# Building a helical minibinder around an exposed phenylalanine

The most distinctive feature of this site is a phenylalanine in a target loop, flanked by a proline and open to a partner's nonpolar side chains. The target is the host attachment protein from Gammaproteobacteria, and the binder is an 89-residue helical minibinder. Every complex here was modeled, and every binding outcome was predicted from those models; nothing was measured.

Target: MNQNYIVVADGLRARFFTLQDTPFPEMESGPNLTEVSDLVNSDREQDMWSERKSGRNRSSVSGAAHGYDDHRSQHEEEFVRRFARSIAEEARRLTNGHGANELVLVAQKKTLGHLRNELNGRIRSDVQIRELAKDLSKLSPLEIHAHLAKEKLVPERRSPGER

Starting binder: SEEERRLKRIAKKMVEIVLFLAEKGVDPEEVADLSNQFFSSEIFQRYLALSGLYDFFEGEERKVRKALKEGDVEEAKKHLRRMIEKLEQ

Co-folded model of the target and the binder:
């Protein structure tokens, strides 16, 4: 079975997909982008990072009770690297365990950079890696699939009558 | 809309089938795989797009899969029932 894995990630979550045939081939289009694994950064660094996106300088809330962001900034870099490493390890497990030939990475450009660094030396050299520099992490599987198909990273979905 | 109501009825039956299998003691991994297949189907996803309820159902489905992966069938049933209740509104 050809198993292409697709990783859609941002700083808080990574969703791992494969394409599977529809369970209803006579009634709906397929294949379906099916989530087979996900990672959520549940440690305190993720919570603190999320709060920083609220507009105010987060240094005032926790670290900045002391007036500076230095420790928070170091924690953010560690958080991003650690999360990217976790993503790479899960991608390795999926691609090794299922004989995958291809891995599609979908994330913002900076996150892709971290992912490439962490995947280097961890994933089989015969796995083809392709990238899409977009943040699709909040989209539904149908919306993600449409983006991937437009870029020719996955086959288009086809209805029962489109043969 | 009429299409949304039709898809809603089908989505409800999908979740009811998953709940039924969980209640019958089917292997939790198999129940999780089926739930995932139904959730990922075009029928279910189109209902979510039309209804605007993607975030709610994605959250519940993730909890179902997590519970089943951990062997906690009763927790999974709880979330499946929450999904059914939402589909009855």
């Amino acid at each position: 079975m050809n198993q292409n894995y697709i990783v859609v990630a941002d700083g808080l979550r990574a969703r791992f997909f494969t394409l599977q045939d529809t369970p209803f081939p006579e009634m709906e289009s397929g294949p379906n982008l099916t989530e087979v694994s996900d990672l959520v950064n549940s440690d305190r660094e993720q919570d603190m990072w999320s709060e920083r996106k609220s507009g105010r300088n987060r240094s005032s809330v926790s670290g900045a009770a002391h007036g500076y962001d230095d420790h928070r900034s170091q924690h953010e870099e560690e958080f991003v690297r650690r999360f990217a490493r976790s993503i790479a390890e899960e991608a390795r497990r999926l691609t090794n365990g299922h004989g995958a030939n291809e891995l599609v990475l979908v994330a913002q450009k900076k996150t892709l950079g971290h992912l490439r660094n962490e995947l280097n030396g961890r994933i089989r050299s015969d796995v083809q890696i392709r990238e899409l520099a977009k943040d699709l992490s909040k989209l539904s599987p149908l919306e993600i699939h449409a983006h991937l198909a437009k870029e020719k990273l996955v086959p288009e979905r086809r209805s029962p009558g489109e043969r | 809309s009429e299409e949304e109501r039709r898809l809603k009825r089908i989505a409800k039956k999908m979740v009811e089938i998953v709940l039924f299998l969980a209640e019958k003691g089917v292997d939790p991994e198999e129940v999780a795989d089926l739930s995932n297949q139904f959730f990922s189907s075009e029928i279910f996803q189109r209902y979510l797009a039309l209804s605007g309820l993607y975030d709610f159902f994605e959250g519940e489905e993730r909890k179902v899969r997590k519970a089943l992966k951990e062997g906690d069938v009763e927790e999974a049933k709880k979330h499946l029932r929450r999904m059914i209740e939402k589909l009855e509104q």

In the starting model, binder residues M14, F38 and S41 packed on that phenylalanine, target F24. Binder E42 sat beside target E28, S29 and R157, with a salt bridge to R157. Binder Q45 and Y54 covered target P141, and Y54 also hydrogen-bonded to R15. On binder helix 4, E58, R62 and R65 faced a charged strand region of the target containing R13, E35 and D38.

## 1. S41N + R46Q

This candidate changed two binder residues. S41, in the loop after helix 2, packed on target F24; R46, on helix 3, only grazed target L142. The pair was computed to be strongly unfavorable, so the starting design remained the best design so far. The model placed neither new side chain reliably. A larger, more polar asparagine may suit the F24 side poorly, but the two edits were not separated.

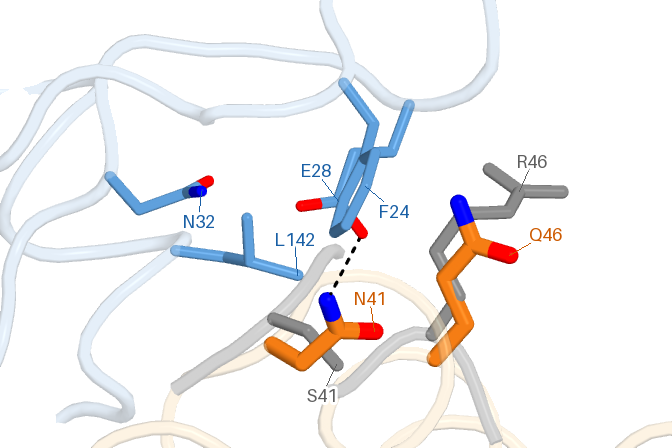
Close-up of S41N and R46Q, with the old side chains in gray, the new ones in orange and target residues F24, E28, N32 and L142 in blue. Dashes in these pictures mark polar contacts in a single prediction; some don't hold up in repeat predictions, and the text doesn't count them.

## 2. I43V + E58D

I43, on binder helix 3, packed on target E28 and hydrogen-bonded to it through its own backbone. E58, on helix 4, formed a salt bridge with target R13 while lying near the like-charged E35. Together the edits were computed to be unfavorable, and neither was kept. D58 held the same contacts, but V43 had no steady one, and M14 and F38 lost their packing on F24. The smaller valine may have loosened this region, though the pair leaves that unproven.

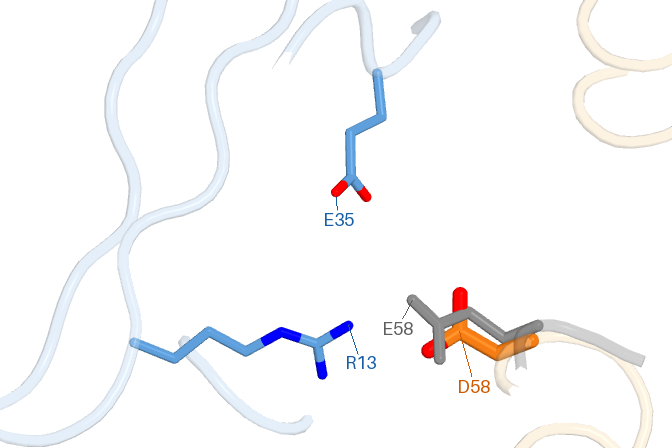
Close-up of E58D, with the old side chain in gray, the new one in orange and target residues R13 and E35 in blue.

## 3. F38Q + E58Y

F38, on binder helix 2, packed on target F24, and E58 again bridged to target R13. This candidate replaced an aromatic ring with a polar amide and an acid with a ring. It was computed to be strongly unfavorable, leaving the starting design in place. Neither new residue had a dependable position in the model. Losing the aromatic partner for F24 is a plausible cause, but the E58Y edit could have contributed as much.

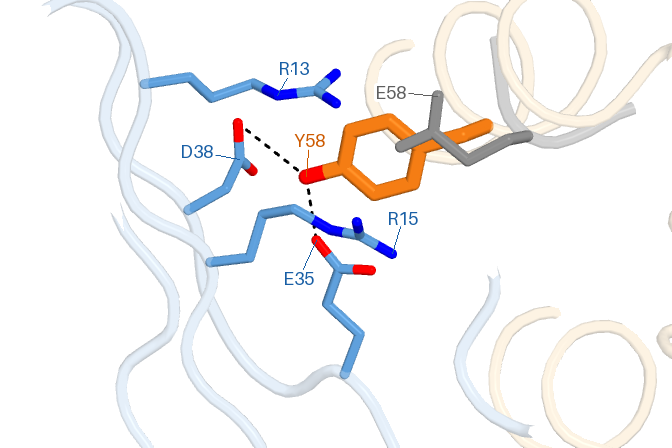
Close-up of E58Y, with the old side chain in gray, the new one in orange and target residues R13, R15, E35 and D38 in blue.

## 4. F38Y

Here F38 changed alone, from one aromatic residue to another that carries a hydroxyl. The old ring packed on target F24. The edit was computed to be favorable, and F38Y became part of the best design so far. Y38 still packed on F24. Keeping the ring probably preserved that contact, but the contacts do not show where the improvement came from.

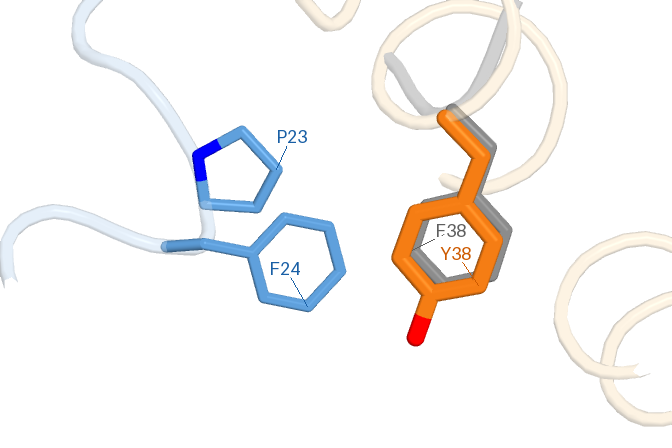
Close-up of F38Y, with the old side chain in gray, the new one in orange and target residues P23 and F24 in blue.

## 5. R62S

In the best design so far, R62 on binder helix 4 formed salt bridges with target E35 and D38 and packed on D38, despite the nearby positive charge of R13. Swapping it for serine was computed to be strongly unfavorable, and R62 stayed. S62 could not be placed with confidence. Serine is short and uncharged, so it probably could not replace the arginine's hold on the acidic residues.

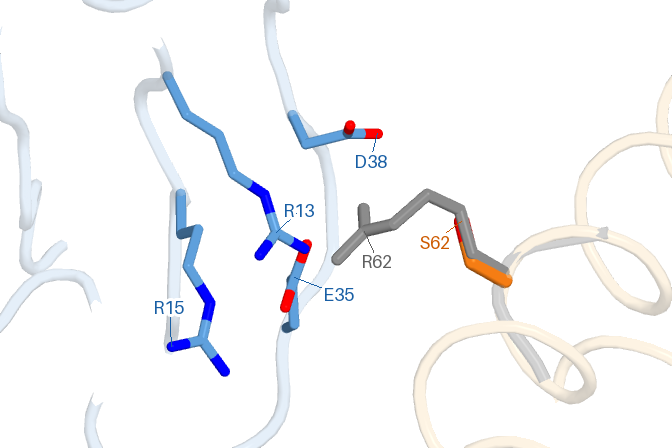
Close-up of R62S, laid onto the earlier design's pose, with the old side chain in gray, the new one in orange and target residues R13, R15, E35 and D38 in blue.

## 6. S40T + R46E

S40, near the end of binder helix 2, packed on target T34, while R46 made only marginal contact with L142. The candidate added a methyl group at position 40 and reversed the charge at 46. The result was computed to be strongly unfavorable, and both original residues were retained. Neither replacement had a trustworthy pose. Threonine's extra bulk may have been a problem beside T34, but the charge reversal is an equally open explanation.

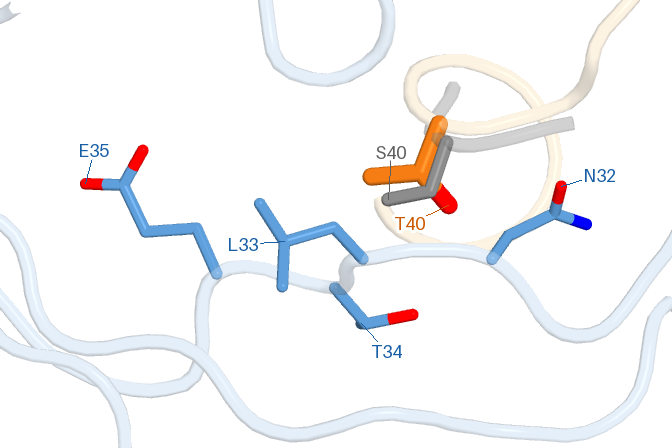
Close-up of S40T, with the old side chain in gray, the new one in orange and target residues N32, L33, T34 and E35 in blue.

## 7. K69R

K69, toward the end of binder helix 4, had no steady contact with the target. Arginine kept its positive charge. The edit was computed to be neutral, so the lysine stayed. R69 made no steady contact either, which fits the lack of change.

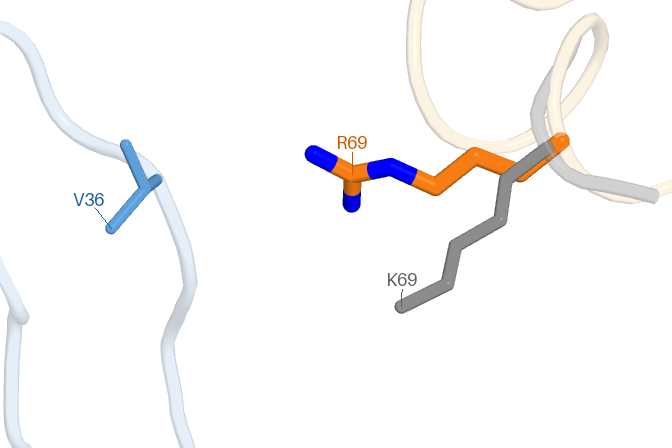
Close-up of K69R, with the old side chain in gray, the new one in orange and target residue V36 in blue.

## 8. S40N

This candidate changed S40 by itself. The serine packed on target T34, and asparagine is both larger and polar. The edit was computed to be strongly unfavorable, so S40 was kept. N40 had no reliable placement. The likely reason is size: the small serine may fit a space beside the target strand that a bulkier side chain does not.

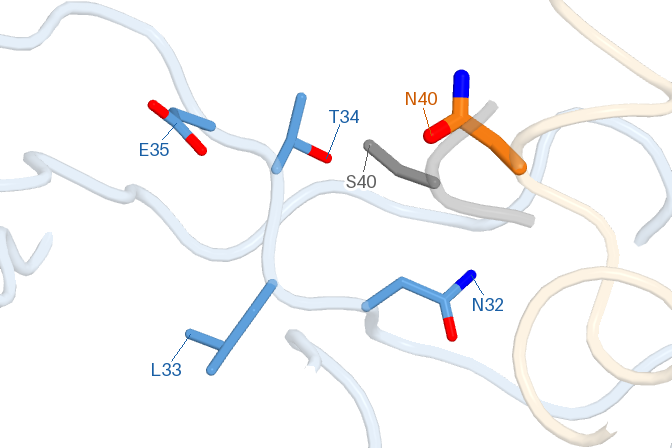
Close-up of S40N, with the old side chain in gray, the new one in orange and target residues N32, L33, T34 and E35 in blue.

## 9. A49L

A49, on binder helix 3, did not steadily touch the target. Leucine extended the nonpolar side chain there. This was computed to be neutral, and the alanine remained. L49 did reach target E143 and pack on it, but a greasy side chain against a charged one probably offers little.

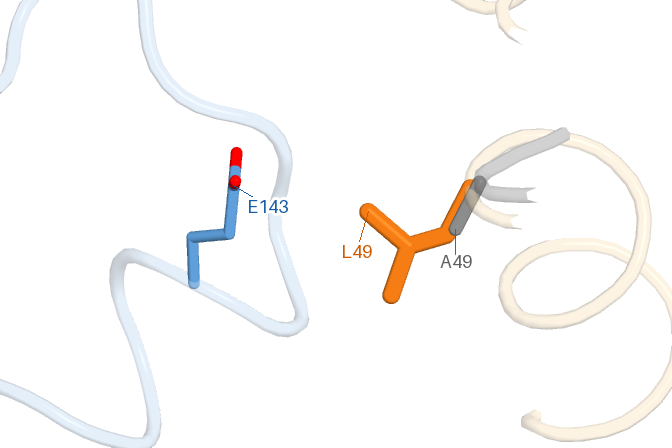
Close-up of A49L, with the old side chain in gray, the new one in orange and target residue E143 in blue.

## 10. Q45E

Q45, on binder helix 3, packed on target P141 and L142. Glutamate has a similar size but adds a negative charge. The edit was computed to be strongly unfavorable, and the glutamine was retained. E45 still packed on both residues, while N36 lost its hydrogen bond to the backbone of E35 and I43 its packing on E28. A charge is probably less comfortable than a neutral amide against this nonpolar patch, though the contacts explain the size of the drop only in part.

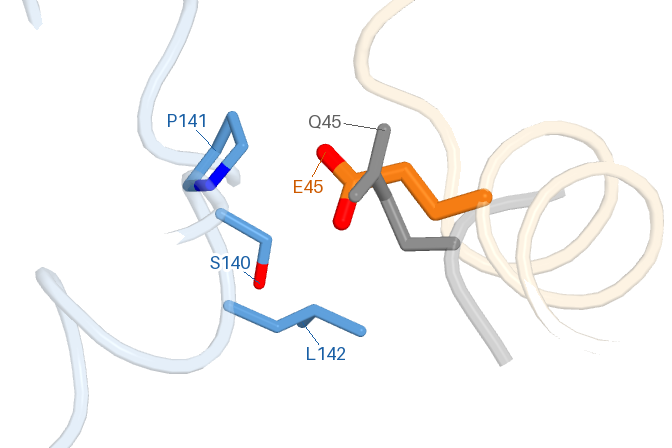
Close-up of Q45E, with the old side chain in gray, the new one in orange and target residues S140, P141 and L142 in blue.

## 11. E58D + K66H

E58 bridged to target R13 but sat near the like-charged E35; K66, also on binder helix 4, had no steady contact. The pair was computed to be favorable, and both edits joined F38Y in the best design so far. D58 lost the salt bridge and remained near E35. H66 hydrogen-bonded to target D38 and packed on it, S40 gained a hydrogen bond to T34, and R65 packed on E35 and V36. The new polar contact at D38 is a reasonable explanation, but the edits were not tested apart in this background.

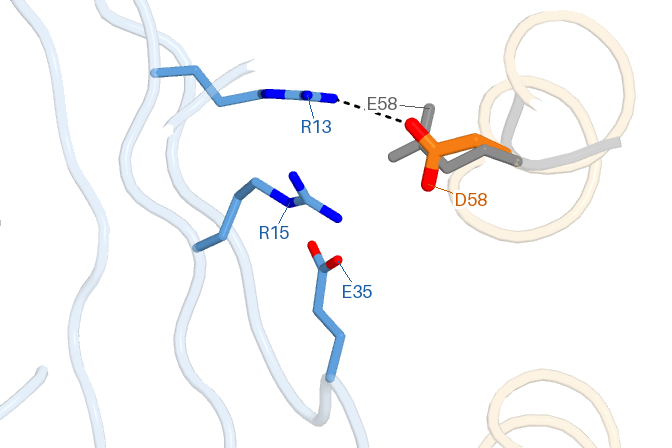
Close-up of E58D, with the old side chain in gray, the new one in orange and target residues R13, R15 and E35 in blue.

## 12. Q37K

Q37, on binder helix 2, packed on target P23. Lysine brought a longer, positively charged side chain. The edit was computed to be neutral, so Q37 stayed. K37 kept the packing on P23 and added a hydrogen bond to target Q20. That extra contact probably lies where it contributes little.

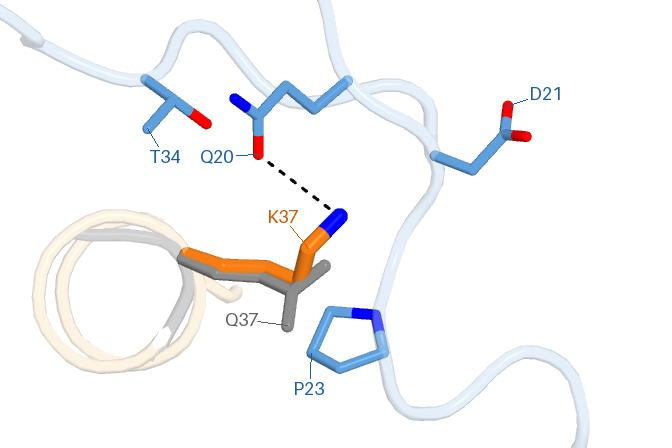
Close-up of Q37K, with the old side chain in gray, the new one in orange and target residues Q20, D21, P23 and T34 in blue.

## 13. E42R

E42, on binder helix 3, formed a salt bridge with target R157, and its side chain hydrogen-bonded to S29. Its backbone also hydrogen-bonded to E28. Arginine reversed the charge, and the edit was computed to be strongly unfavorable; E42 was kept. R42 retained the backbone bond and packed on E28 and R157, but lost the S29 contacts and the salt bridge. Placing one positive charge against another is the likely fault.

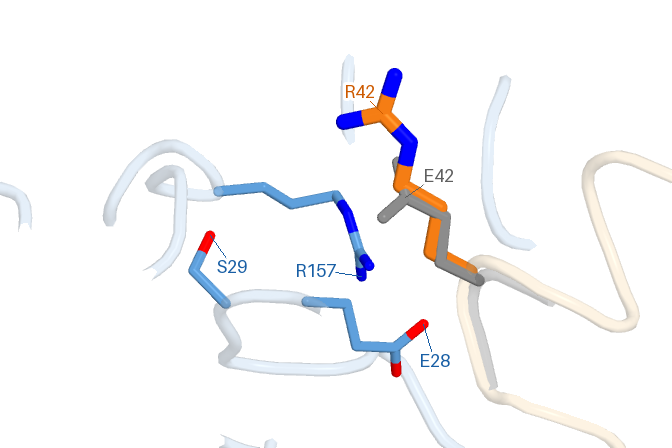
Close-up of E42R, with the old side chain in gray, the new one in orange and target residues E28, S29 and R157 in blue.

## 14. S41A + R62H

By now S41 only brushed target E28 and N32, while R62 formed a salt bridge with D38 and packed on it. Together these edits were computed to be neutral, and neither was adopted. A41 packed on P23 and F24; H62 hydrogen-bonded to D38 and packed on D38 and V40. Histidine's polar contact with D38 may have offset the lost salt bridge.

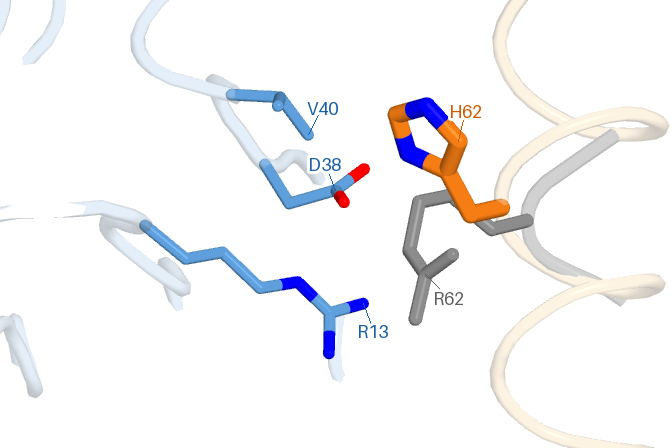
Close-up of R62H, with the old side chain in gray, the new one in orange and target residues R13, D38 and V40 in blue.

## 15. R62Q

Here R62 changed alone, giving up its charge and its salt bridge with target D38. The candidate was computed to be neutral, so the arginine remained. Q62 hydrogen-bonded to D38 and still packed on it. A polar side chain long enough to reach D38 seems sufficient here.

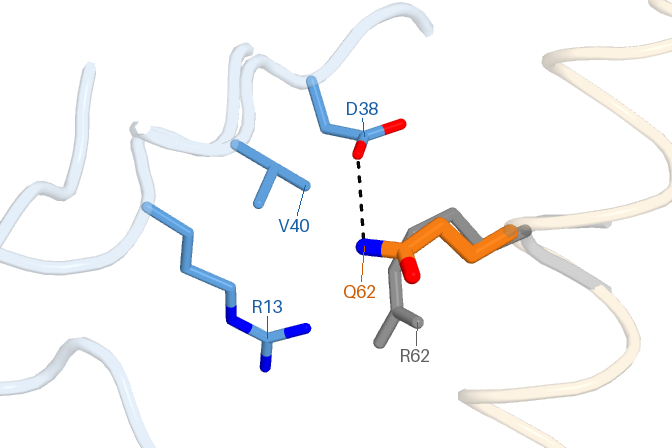
Close-up of R62Q, with the old side chain in gray, the new one in orange and target residues R13, D38 and V40 in blue.

## 16. R46K

R46 touched target L142 only lightly, and lysine preserved its positive charge. The edit was computed to be neutral, and R46 stayed. K46 made the same slight contact, consistent with a conservative change at the edge of the interface.

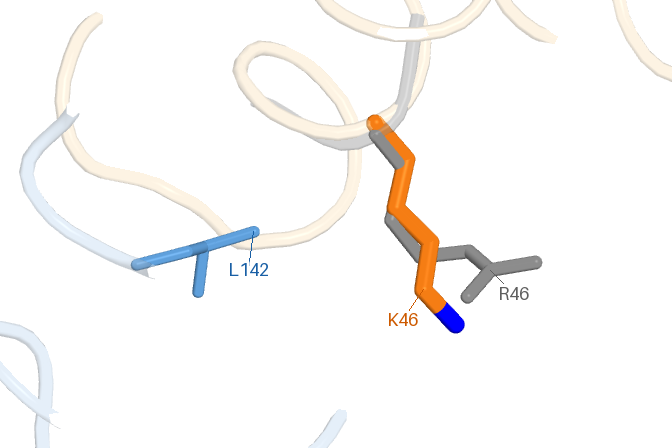
Close-up of R46K, with the old side chain in gray, the new one in orange and target residue L142 in blue.

## 17. R65A

R65, on binder helix 4, packed on target E35 and V36 and formed salt bridges with E35 and D38. Alanine removed both length and charge. The edit was computed to be strongly unfavorable, and R65 was kept. A65 had no steady contact, and the hydrogen bonds from S40 to T34 and from H66 to D38 also disappeared. Losing the positive charge between two acids is the probable cause.

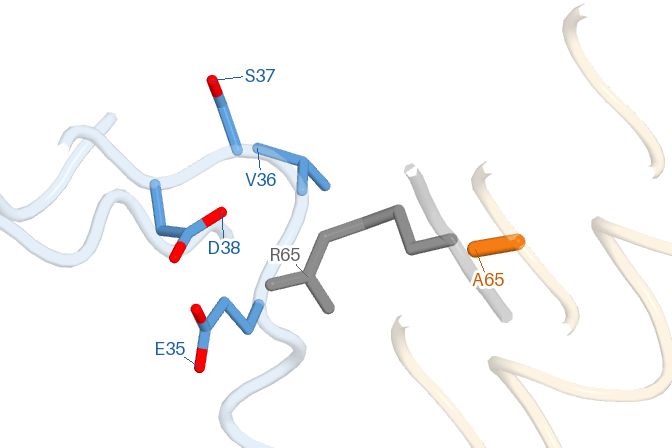
Close-up of R65A, with the old side chain in gray, the new one in orange and target residues E35, V36, S37 and D38 in blue.

## The final design and its lessons

The overall best design carried F38Y, E58D and K66H, and was computed to be strongly favorable relative to the start.

Final binder: SEEERRLKRIAKKMVEIVLFLAEKGVDPEEVADLSNQYFSSEIFQRYLALSGLYDFFDGEERKVRHALKEGDVEEAKKHLRRMIEKLEQ

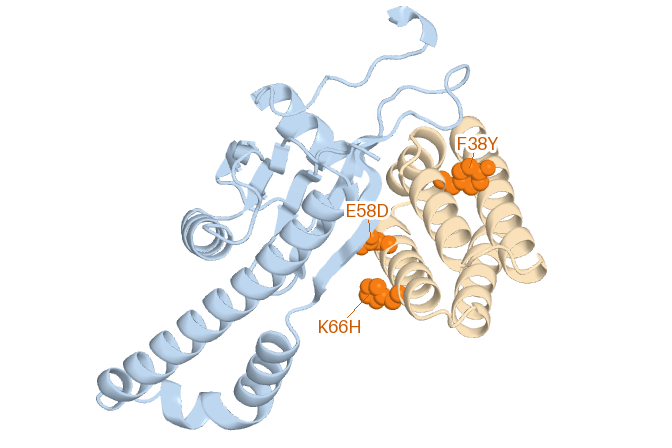
The whole final complex, with the target in pale blue, the binder in pale orange and the side chains that differ from the start as orange spheres.

The predictions favor an aromatic side chain at binder position 38, against target F24 and P23. Tyrosine did better than phenylalanine; glutamine appeared only in a failed pair. Position 40 needs something small: asparagine alone fared badly, and threonine did so alongside another edit.

On helix 3, position 42 wants a negative charge for target R157 and a partner for S29, so a positive residue should be avoided. Position 45 favors neutral glutamine over glutamate beside P141 and L142. Keeping I43 looks prudent, although valine was tested only with E58D.

On helix 4, the acidic residues E35 and D38 call for a long, positive side chain at position 65; alanine was a poor substitute. Position 62 is more tolerant, provided the side chain can reach D38: glutamine sufficed and histidine did in a pair, but serine did not. Histidine at 66 may add a useful contact with D38, with the credit shared with E58D, which itself fell in one pair and rose in another. Conservative changes at 46 and 69, or added reach at 37 and 49, are expected to matter little.